# Shaping an antibody Fv against a DUF192 protein

The target is a DUF192 domain-containing protein from Olsenella profusa.

Target sequence: MSATVVRHVRTPTWSGDVRVLDTFSQRLRGLLGTNASTLPVLICRCSSIHTVGMGYPIDVAFVDGRGVVCGVHRGLMPGKVVSCHGARCVLERPSHSGIWVRESERLEF

Starting Fv, with heavy (HC) and light (LC) chains each numbered sequentially: VH: EVQLVQSGAEVKKPGESLKISCKGSGYTFTDYYIGWVRQMPGKGLEWMGIINLGYSVTRYSPSFQGQVTISADKSISTAYLQWSSLKASDTAMYYCARESGNRPLFDFWGQGTLVTVSS VL: DIQMTQSPSSLSASVGDRVTITCRASQSIYTVLNWYQQKPGKAPKLLIYAASTLQSGVPSRFSGSGSGTDFTLTISSLQPEDFATYYCQQRYSEPLTFGQGTKVEVK

This is the structural model for those sequences.
């Protein structure tokens, strides 16, 4: 596969490098098969995710077409399905106690 | 189990080149950033930059941009810090440290490489 | 660049003392602050991340607090192995910056 696209994302409360998942196989896989130290991901063209087969909980943020966080789930356990009407992409990371994005924040690249 | 082992101490003259190494073991090397931190004698810690070739990331502190080269060879799980022309002011302890892309912290550090540059 | 200012630069303390070290950021870093311990001749060691979360294996006598610009590291009852230099470090924005350090010495 071509080189991973990494972008630095900033909100008023959180910033970090993310892998942008844009191809079908990347979007399908998400964080599956990775360890809890892996880089956060931004899953393009996505409004629903599942955690079936995950080995650790994840923190999730749904982002709408304006780049605004419209749904947040922290510590989402394996074996769940969540969605957010109106979301255009999803930000995910392996869960930890550090700061995360909040609803109504705008992502900037 | 996680270890970062750095190359040995160096004594150099101004104008000479140098490349020091940091070898990671006990983890998947490309899953983590390696950061370089300088500590001048009797002084505090200074972040120099980070590298992760798995994600095609190399970034420098503005203070060190153009002064050093950070590189890596992922086939042997090794990061490098190098100078093309050393100055006396480069005399310092140099640490490598690993950082998860998900957690903004340095959880394991190498033992340090002392670089002495004198006439 | 975000400047991190530690206070005090050094302090003298006895075993059993409660020790408090402060760290101030030149702008808000929310809770994206780490604390490290460094003993002479040794590499730094992570103590606390995310301002208040103890790293695995770190004794519970260490605690951290704060958010925004003002942060505190507390050692509730100083032990002989705690004489060291302590650094705060922000990871909110590059370049990453450390405080100047606080040396905790034997009284």
């Amino acid at each position: 596969m071509s080189a991973t696209v990494v972008r630095h994302v900033r909100t008023p409360t959180w910033s970090g490098d993310v892998r942008v998942l844009d191809t079908f196989s990347q979007r399908l896989r998400g964080l599956l098969g990775t360890n809890a130290s892996t880089l956060p991901v931004l899953i393009c063209r996505c409004s629903s995710i599942h955690t079936v087969g995950m080995g650790y909980p994840i923190d999730v943020a749904f982002v709408d077409g304006r780049g605004v966080v419209c749904g947040v789930h922290r510590g989402l356990m394996p074996g769940k399905v969540v969605s957010c009407h109106g979301a255009r992409c999803v930000l995910e990371r392996p869960s930890h106690s550090g700061i995360w994005v909040r609803e109504s924040e705008r992502l900037e690249f | 189990e996680v270890q970062l082992v750095q190359s040995g101490a160096e004594v150099k003259k101004p104008g000479e080149s140098l490349k020091i190494s940091c070898k990671g073991s006990g983890y998947t090397f490309t899953d983590y950033y390696i950061g370089w931190v300088r500590q001048m004698p009797g002084k505090g810690l200074e972040w120099m930059g980070i590298i992760n070739l798995g994600y095609s990331v190399t970034r420098y502190s503005p203070s060190f941009q153009g002064q050093v080269t950070i590189s890596a060879d992922k086939s042997i799980s090794t990061a490098y810090l190098q100078w093309s022309s050393l100055k006396a002011s480069d005399t310092a302890m140099y640490y490598c440290a690993r950082e998860s892309g998900n957690r903004p912290l340095f959880d394991f550090w190498g033992q340090g490489t002392l670089v002495t540059v004198s006439s | 660049d975000i400047q991190m200012t530690q206070s005090p630069s050094s302090l003298s303390a006895s075993v059993g003392d409660r020790v408090t070290i402060t760290c101030r950021a030149s702008q808000s870093i929310y809770t994206v602050l780490n604390w490290y311990q460094q003993k002479p001749g040794k590499a730094p060691k992570l103590l606390i991340y995310a301002a208040s979360t103890l790293q695995s294996g770190v004794p519970s006598r260490f605690s951290g607090s704060g958010s925004g610009t003002d942060f505190t590291l507390t050692i509730s009852s100083l032990q002989p192995e705690d004489f060291a230099t302590y650094y705060c470090q922000q990871r909110y924005s590059e370049p990453l910056t450390f405080g100047q350090g606080t040396k905790v010495e034997v009284k």

Every structure and every effect on binding described here comes from computation, not from experiment.

## The heavy-chain loops and CDR-L1

Q: What happens when HC Gly101, in CDR-H3, is mutated to Trp?

A: The mutant ranks far worse than the starting design, which remains the baseline. The glycine only grazes target Ser37, Leu39 and Pro40, and with tryptophan the antibody has no reliably predicted position. There may be too little room beside this target loop for an indole ring.

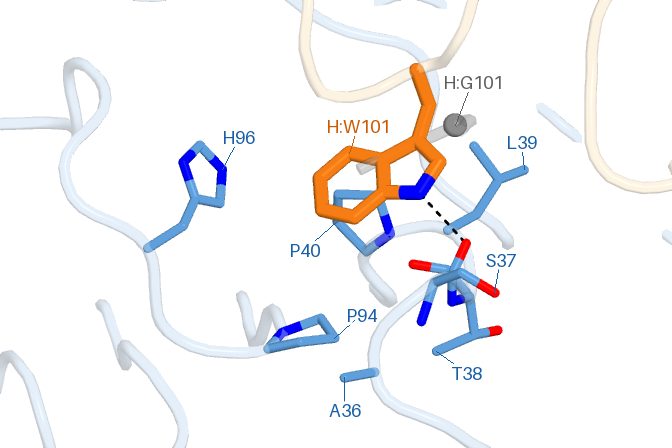
HC Gly101 to Trp, with the old residue in gray, the new one in orange and target residues, including Ser37, Leu39 and Pro40, in blue. In every panel, a dashed line is a polar contact in that particular model; the text counts only contacts that most of the models share.

Q: How about HC Tyr55 to His in CDR-H2, together with LC Tyr30 to Leu in CDR-L1?

A: The pair badly underperforms the baseline in silico and is dropped. HC Tyr55 rests against target Val6, Arg19 and Leu39, while LC Tyr30 covers target Pro12, Thr13 and Ile99 and hydrogen-bonds to the Pro12 backbone. The mutant yields no trustworthy complex, and the two effects cannot be separated.

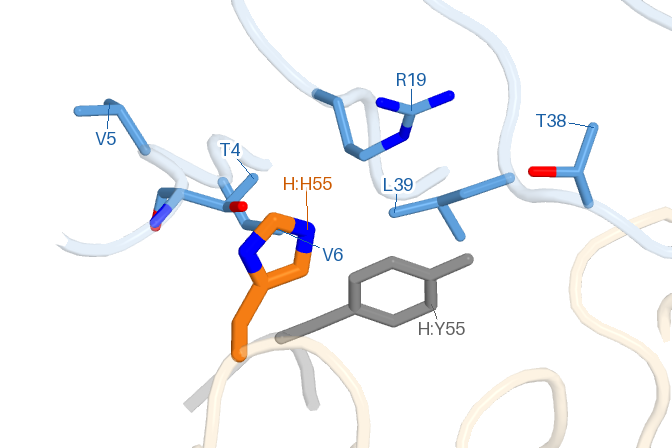
HC Tyr55 to His, overlaid on the baseline pose near target Val6, Arg19 and Leu39.

Q: What does LC Tyr30 to Arg do alone?

A: It ranks far worse. The ring's contacts with target Pro12, Thr13 and Ile99 give way to an uncertain placement of the whole Fv. A long, positively charged side chain probably suits this largely nonpolar patch poorly.

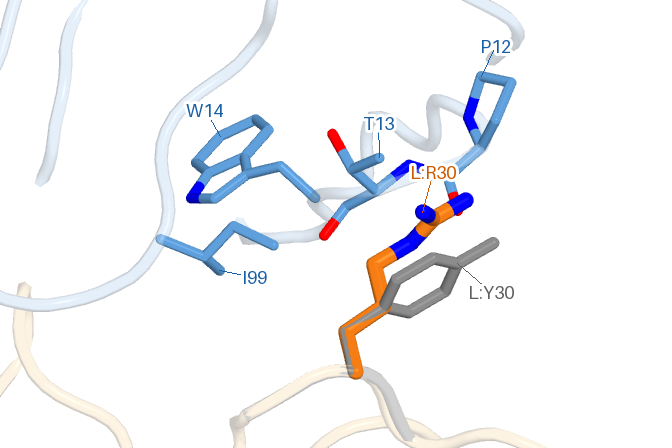
LC Tyr30 to Arg, overlaid on the baseline pose beside target Pro12, Thr13 and Ile99.

Q: How does HC Val57 to Asn in CDR-H2 fare with HC Asn102 to Phe in CDR-H3?

A: This mutant underperforms in silico by a wide margin. HC Val57 makes a hydrophobic contact with target Val6. HC Asn102 nestles against target Arg93 and Pro94, hydrogen-bonding to the Pro94 backbone and, through its own backbone, to target His96. Each mutation switches its site's polarity, but no dependable structure emerges to show which matters.

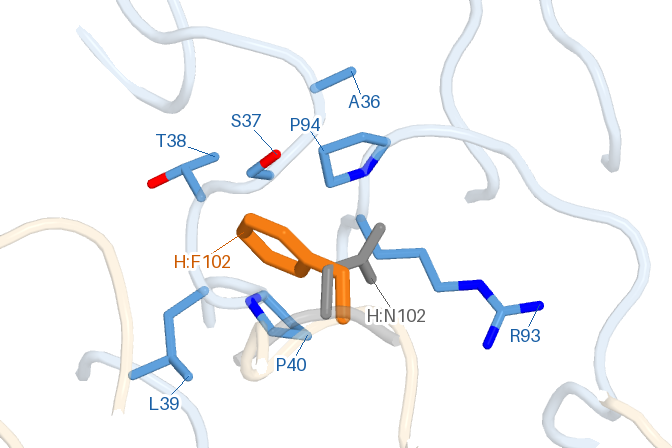
HC Asn102 to Phe, superimposed on the baseline pose near target Pro40, Arg93 and Pro94.

Q: What comes of HC Ser100 to Glu in CDR-H3, plus LC Tyr30 to Ala?

A: The mutant ranks better, and both mutations enter the baseline. HC Ser100's hydrogen bond to the target Ser37 backbone is lost, with the glutamate only brushing Ala36 and Ser37. LC Ala30 keeps just the contact with target Thr13.

The gains appear elsewhere. HC Tyr55 leaves target Val6 and gains a hydrogen bond to the Leu39 backbone. LC Tyr92 now leans on target Arg10 and forms a hydrogen bond from its backbone to target His8. The interface may be settling into a better fit, though neither mutation can be credited alone.

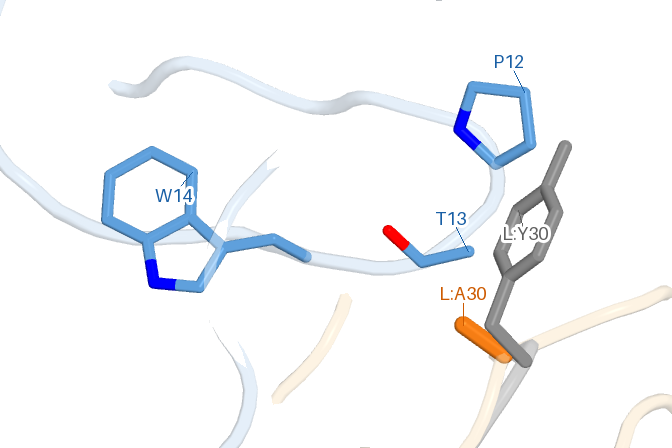
LC Tyr30 to Ala near target Pro12, Thr13 and Trp14, with the old binder laid onto the new pose.

## The loops facing the target's strands

Q: Where does HC Tyr33 to Leu in CDR-H1, combined with HC Tyr55 to Val, rank?

A: It ranks far worse than the new baseline. HC Tyr33 lies against target Asp17 and hydrogen-bonds to it, while HC Tyr55 contacts target Arg19 and Leu39 and bonds to the Leu39 backbone. Neither aliphatic side chain can hydrogen-bond, which may be why the mutant cannot be placed with confidence.

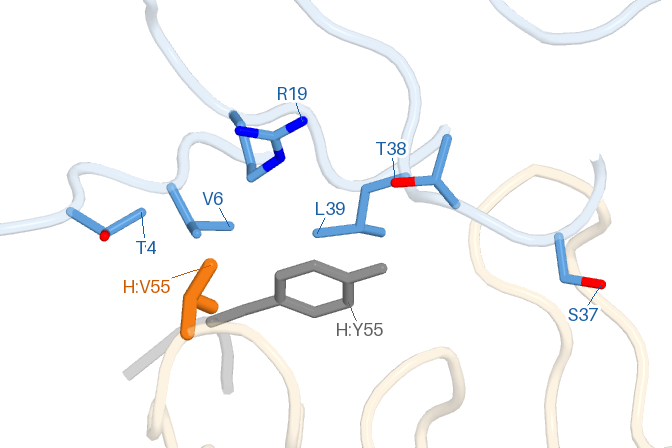
HC Tyr55 to Val, with target Val6, Arg19 and Leu39.

Q: What about HC Arg59 to Phe in CDR-H2, alongside LC Tyr92 to Trp in CDR-L3?

A: In silico, the combination underperforms heavily. HC Arg59 forms a salt bridge with target Asp17, which phenylalanine cannot do. LC Tyr92 sits against target Arg10 and Ser15, hydrogen-bonds to the Thr11 backbone, and uses its own backbone to bond with His8 and Ser15. The mutant's placement is unresolved, and either the lost charge or the larger ring could be responsible.

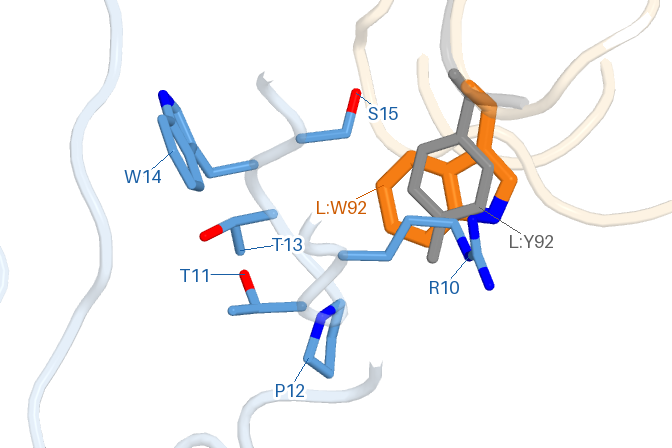
LC Tyr92 to Trp, overlaid on the baseline pose by target Arg10, Thr11 and Ser15.

Q: What if HC Tyr33 to His accompanies the reversion of HC Glu100 to Ser?

A: The result ranks far worse, so the glutamate stays. In the baseline, HC Tyr33 bonds to target Asp17 and HC Glu100 skims target Ala36 and Ser37, but the mutant gives no credible complex. The shorter histidine may fail to reach Asp17, although the reversion could also contribute.

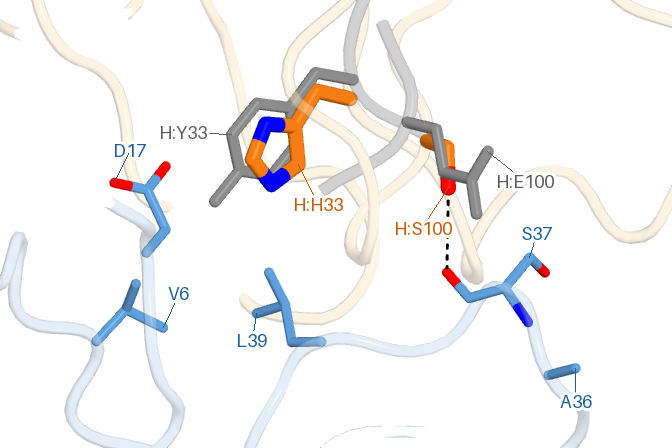
HC Tyr33 to His and HC Glu100 to Ser, with target Asp17, Ala36, Ser37 and Leu39.

## Along CDR-H3

Q: What is the effect of HC Asn102 to Pro?

A: Proline ranks far worse. The asparagine fits against target Pro40, Arg93 and Pro94 and hydrogen-bonds to Pro94 and His96, whereas the mutant finds no convincing position. Proline lacks both a polar side chain and a backbone NH, and it restricts the loop's shape, so it plausibly disrupts that network.

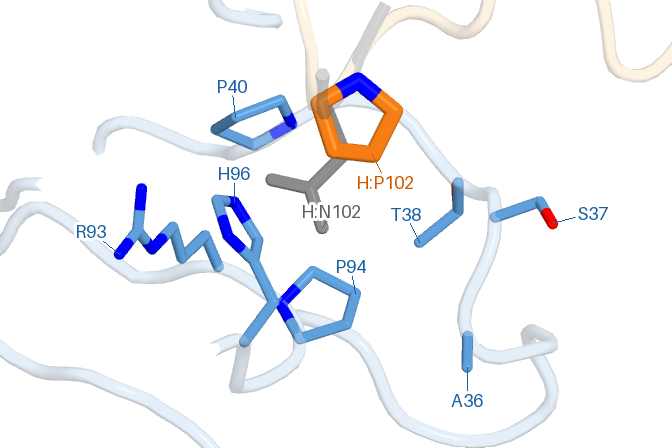
HC Asn102 to Pro, superimposed on the baseline pose near target Arg93, Pro94 and His96.

Q: And HC Leu105 to Ala, further along the same loop?

A: It outperforms the baseline in silico and is carried forward. Neither leucine nor alanine makes a lasting contact with the target, so the contacts do not explain the gain. An indirect effect on the shape of CDR-H3 is one possibility.

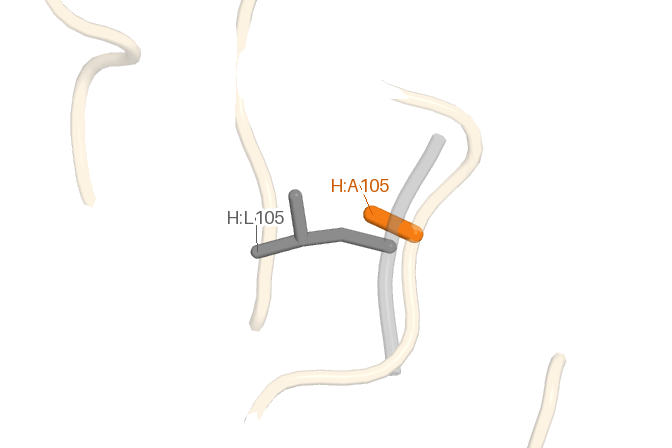
HC Leu105 to Ala, with no target residue near enough to be drawn.

Q: How do HC Gly101 to Lys and, in CDR-L3, LC Ser93 to Pro perform together?

A: They rank far worse than the updated baseline. HC Gly101 lightly touches target Leu39 and Pro40, and LC Ser93 just reaches target His8 and Arg10. The mutant has no well-defined binding mode. Lysine might crowd the target, or proline might distort the backbone next to LC Tyr92.

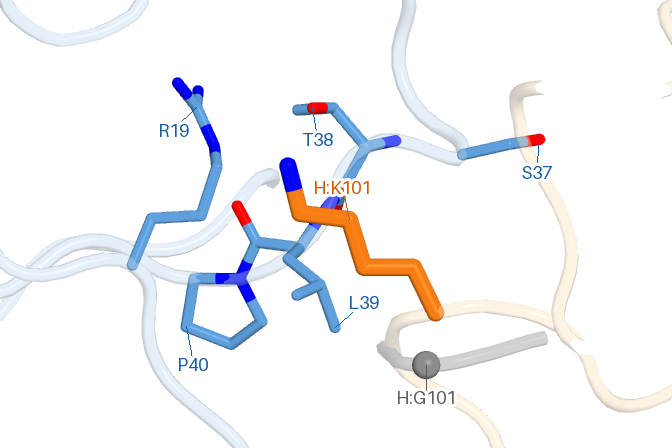
HC Gly101 to Lys, overlaid on the baseline pose beside target Arg19, Leu39 and Pro40.

Q: What follows from HC Arg59 to Thr with HC Asn102 to Trp?

A: The mutant severely underperforms in silico. Threonine cannot reproduce the arginine's salt bridge with target Asp17, and tryptophan puts a large ring where a compact amide meets target Arg93 and Pro94. The predicted complex is unreliable, and either change could account for that.

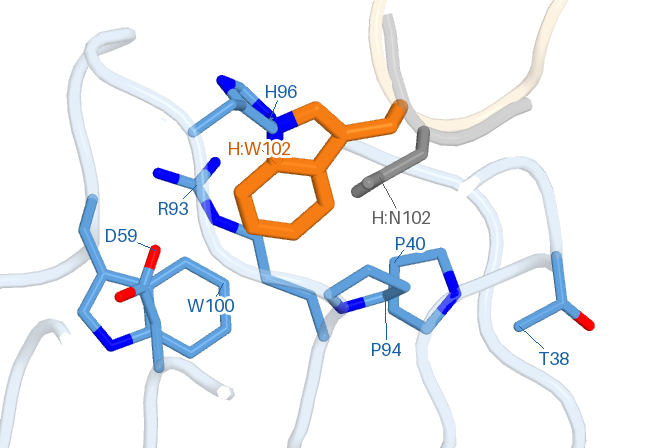
HC Asn102 to Trp, laid onto the baseline pose among target Pro40, Arg93, Pro94 and His96.

Q: How does HC Asn102 to Thr compare with the baseline?

A: It ranks far worse. Threonine keeps the backbone hydrogen bond to target His96 and also bonds to it through its side chain. However, it loses the asparagine's packing against target Arg93 and Pro94 and the bond to the Pro94 backbone. Being small and polar is apparently not enough, and the amide's reach and geometry seem to matter.

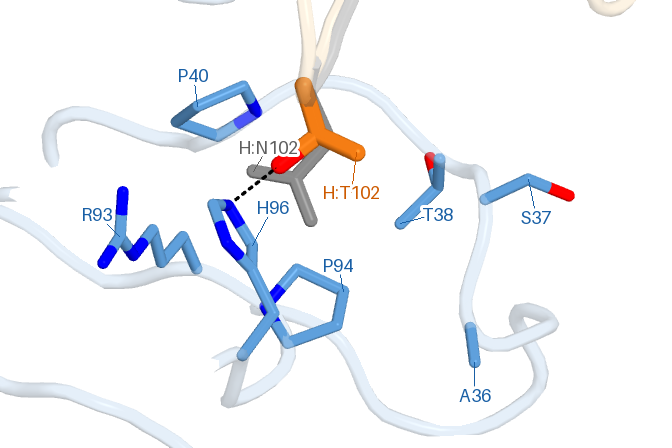
HC Asn102 to Thr, with target Arg93, Pro94 and His96.

## CDR-H1 and the surrounding loops

Q: What happens with HC Tyr33 to Ile on its own?

A: Isoleucine greatly underperforms tyrosine in silico. The tyrosine both presses against target Asp17 and hydrogen-bonds to it, and without it the Fv's position becomes uncertain. Together with the earlier leucine and histidine mutants, this suggests that the carboxylate favors a hydroxyl held out on a long, rigid side chain.

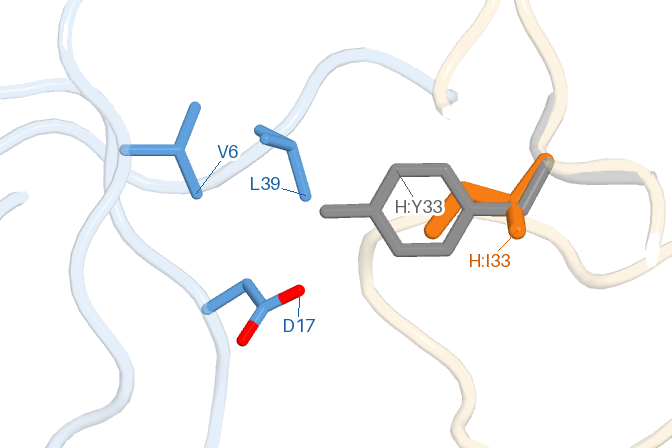
HC Tyr33 to Ile, overlaid on the baseline pose near target Val6, Asp17 and Leu39.

Q: What do HC Tyr32 to Phe in CDR-H1 and HC Ser56 to Arg in CDR-H2 bring?

A: The mutant ranks about level with the baseline and is not adopted. At HC position 32, removing the hydroxyl turns a hydrogen bond to target Ser37 into simple packing. HC Ser56 has only glancing contact with target Ala3 and Thr4, while the arginine rests on Ala3. These changes may each be minor, or they may cancel out.

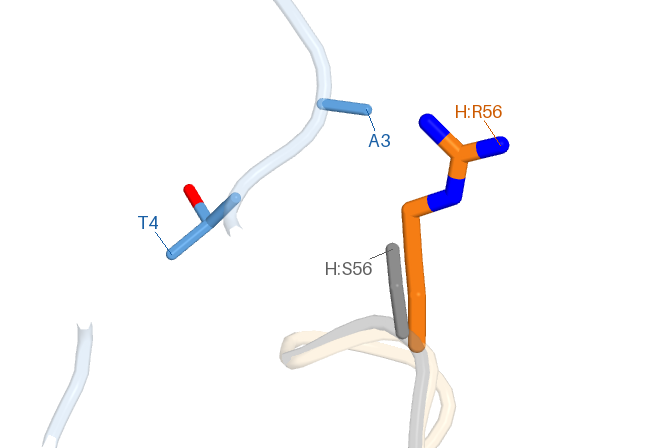
HC Ser56 to Arg, beside target Ala3 and Thr4.

Q: Back in CDR-H3, how does HC Gly101 to Phe fare?

A: It ranks far worse. Glycine's faint contact with target Leu39 and Pro40 is replaced by no dependable arrangement at all. As with tryptophan and lysine, lack of space is a likely reason, though a need for glycine's flexible backbone fits equally well.

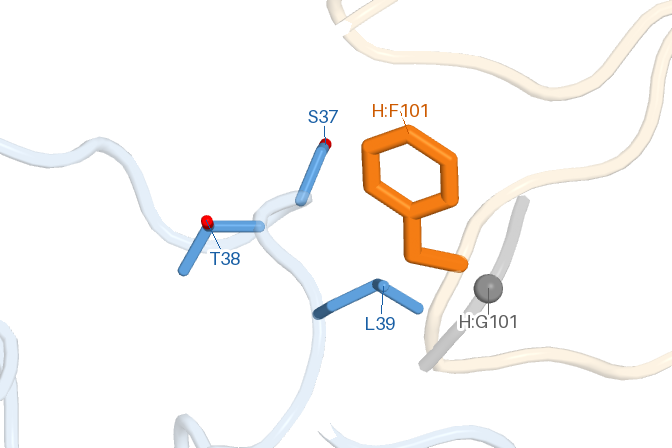
HC Gly101 to Phe, superimposed on the baseline pose by target Ser37, Thr38 and Leu39.

Q: What does HC Tyr55 to Gln do in CDR-H2?

A: This mutant underperforms the baseline sharply in silico. Tyrosine lies against target Arg19 and Leu39 and bonds to the Leu39 backbone, whereas glutamine holds no consistent contact. The Fv shifts on the target, and HC Asn102 loses its contact with target Arg93. Since glutamine can also hydrogen-bond, the tyrosine's broad ring and reach probably help anchor the pose.

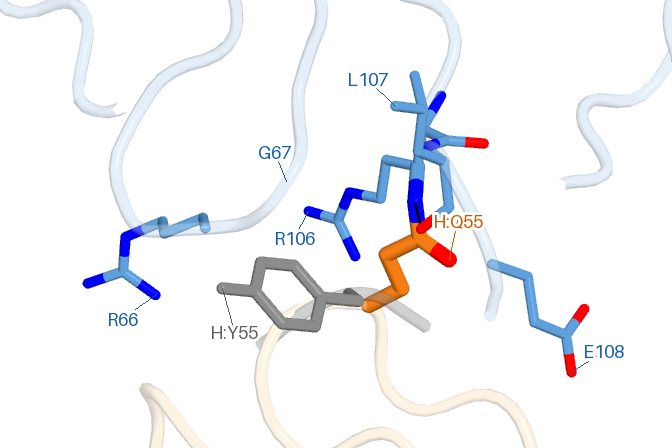
HC Tyr55 to Gln, with the old binder laid onto the new pose and target Arg66, Gly67, Arg106, Leu107 and Glu108 drawn.

Q: What results from HC Asp31 to Tyr in CDR-H1, paired with LC Glu94 to Tyr in CDR-L3?

A: The pair ranks better and joins the baseline. HC Asp31 hydrogen-bonds to target Asn35, while its replacement spreads across Asn35, Ser37 and Thr38. LC Glu94 has no stable contact, but LC Tyr94 lies against target His8 and Asp17 and hydrogen-bonds to Asp17. Both rings add contact surface, and removing a negative charge near Asp17 may also help. Each mutation's share of the gain is unknown.

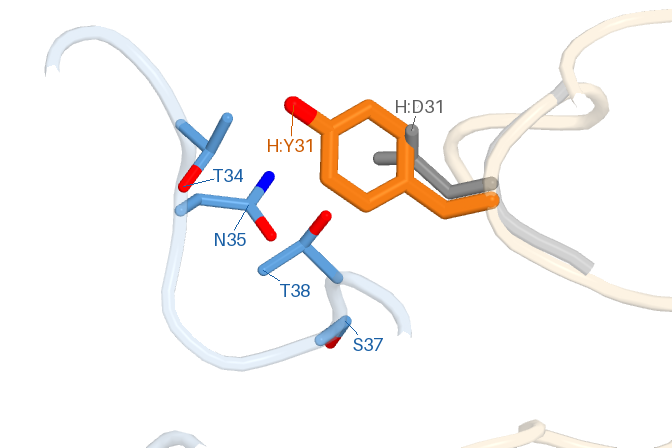
HC Asp31 to Tyr, with target Thr34, Asn35, Ser37 and Thr38.

## The whole interface

The best design carries HC Asp31 to Tyr, HC Ser100 to Glu, HC Leu105 to Ala, LC Tyr30 to Ala and LC Glu94 to Tyr. It ranks far better than the start, and its interface is predicted with confidence.

Final sequence: VH: EVQLVQSGAEVKKPGESLKISCKGSGYTFTYYYIGWVRQMPGKGLEWMGIINLGYSVTRYSPSFQGQVTISADKSISTAYLQWSSLKASDTAMYYCAREEGNRPAFDFWGQGTLVTVSS VL: DIQMTQSPSSLSASVGDRVTITCRASQSIATVLNWYQQKPGKAPKLLIYAASTLQSGVPSRFSGSGSGTDFTLTISSLQPEDFATYYCQQRYSYPLTFGQGTKVEVK

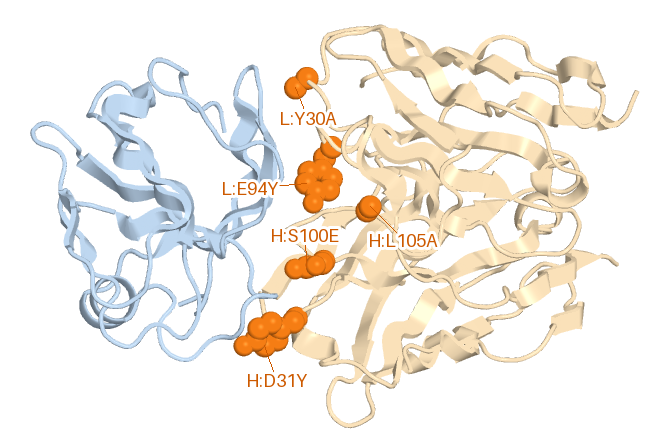
The whole final complex, with the target in pale blue, the binder in pale orange and side chains that differ from the start as orange spheres.

Against this target, the predictions favor tyrosines that both pack and hydrogen-bond. Single mutations support HC Tyr33 at target Asp17 and HC Tyr55 at target Arg19 and Leu39. LC Tyr92 and LC Tyr94 extend the pattern around target His8, Ser15 and Asp17, and HC Tyr31 covers the target's Asn35 loop, although these three are tested only in pairs.

In CDR-H3, the predictions favor glycine at HC 101, asparagine at HC 102 facing target Arg93, Pro94 and His96, and alanine over leucine at HC 105. HC Glu100 and LC Ala30 are favored as a pair, ending up against target Ser37 and Thr13 respectively. HC Val57 on target Val6 and HC Arg103 on target His96 complete the interface.

The predictions argue against large side chains at HC 101, arginine at LC 30, smaller substitutes for HC Tyr33 or HC Tyr55, and even a modest change to HC Asn102. The case for HC Arg59 is less certain: it is never mutated alone, and its salt bridge to target Asp17 is not among the final design's predicted contacts.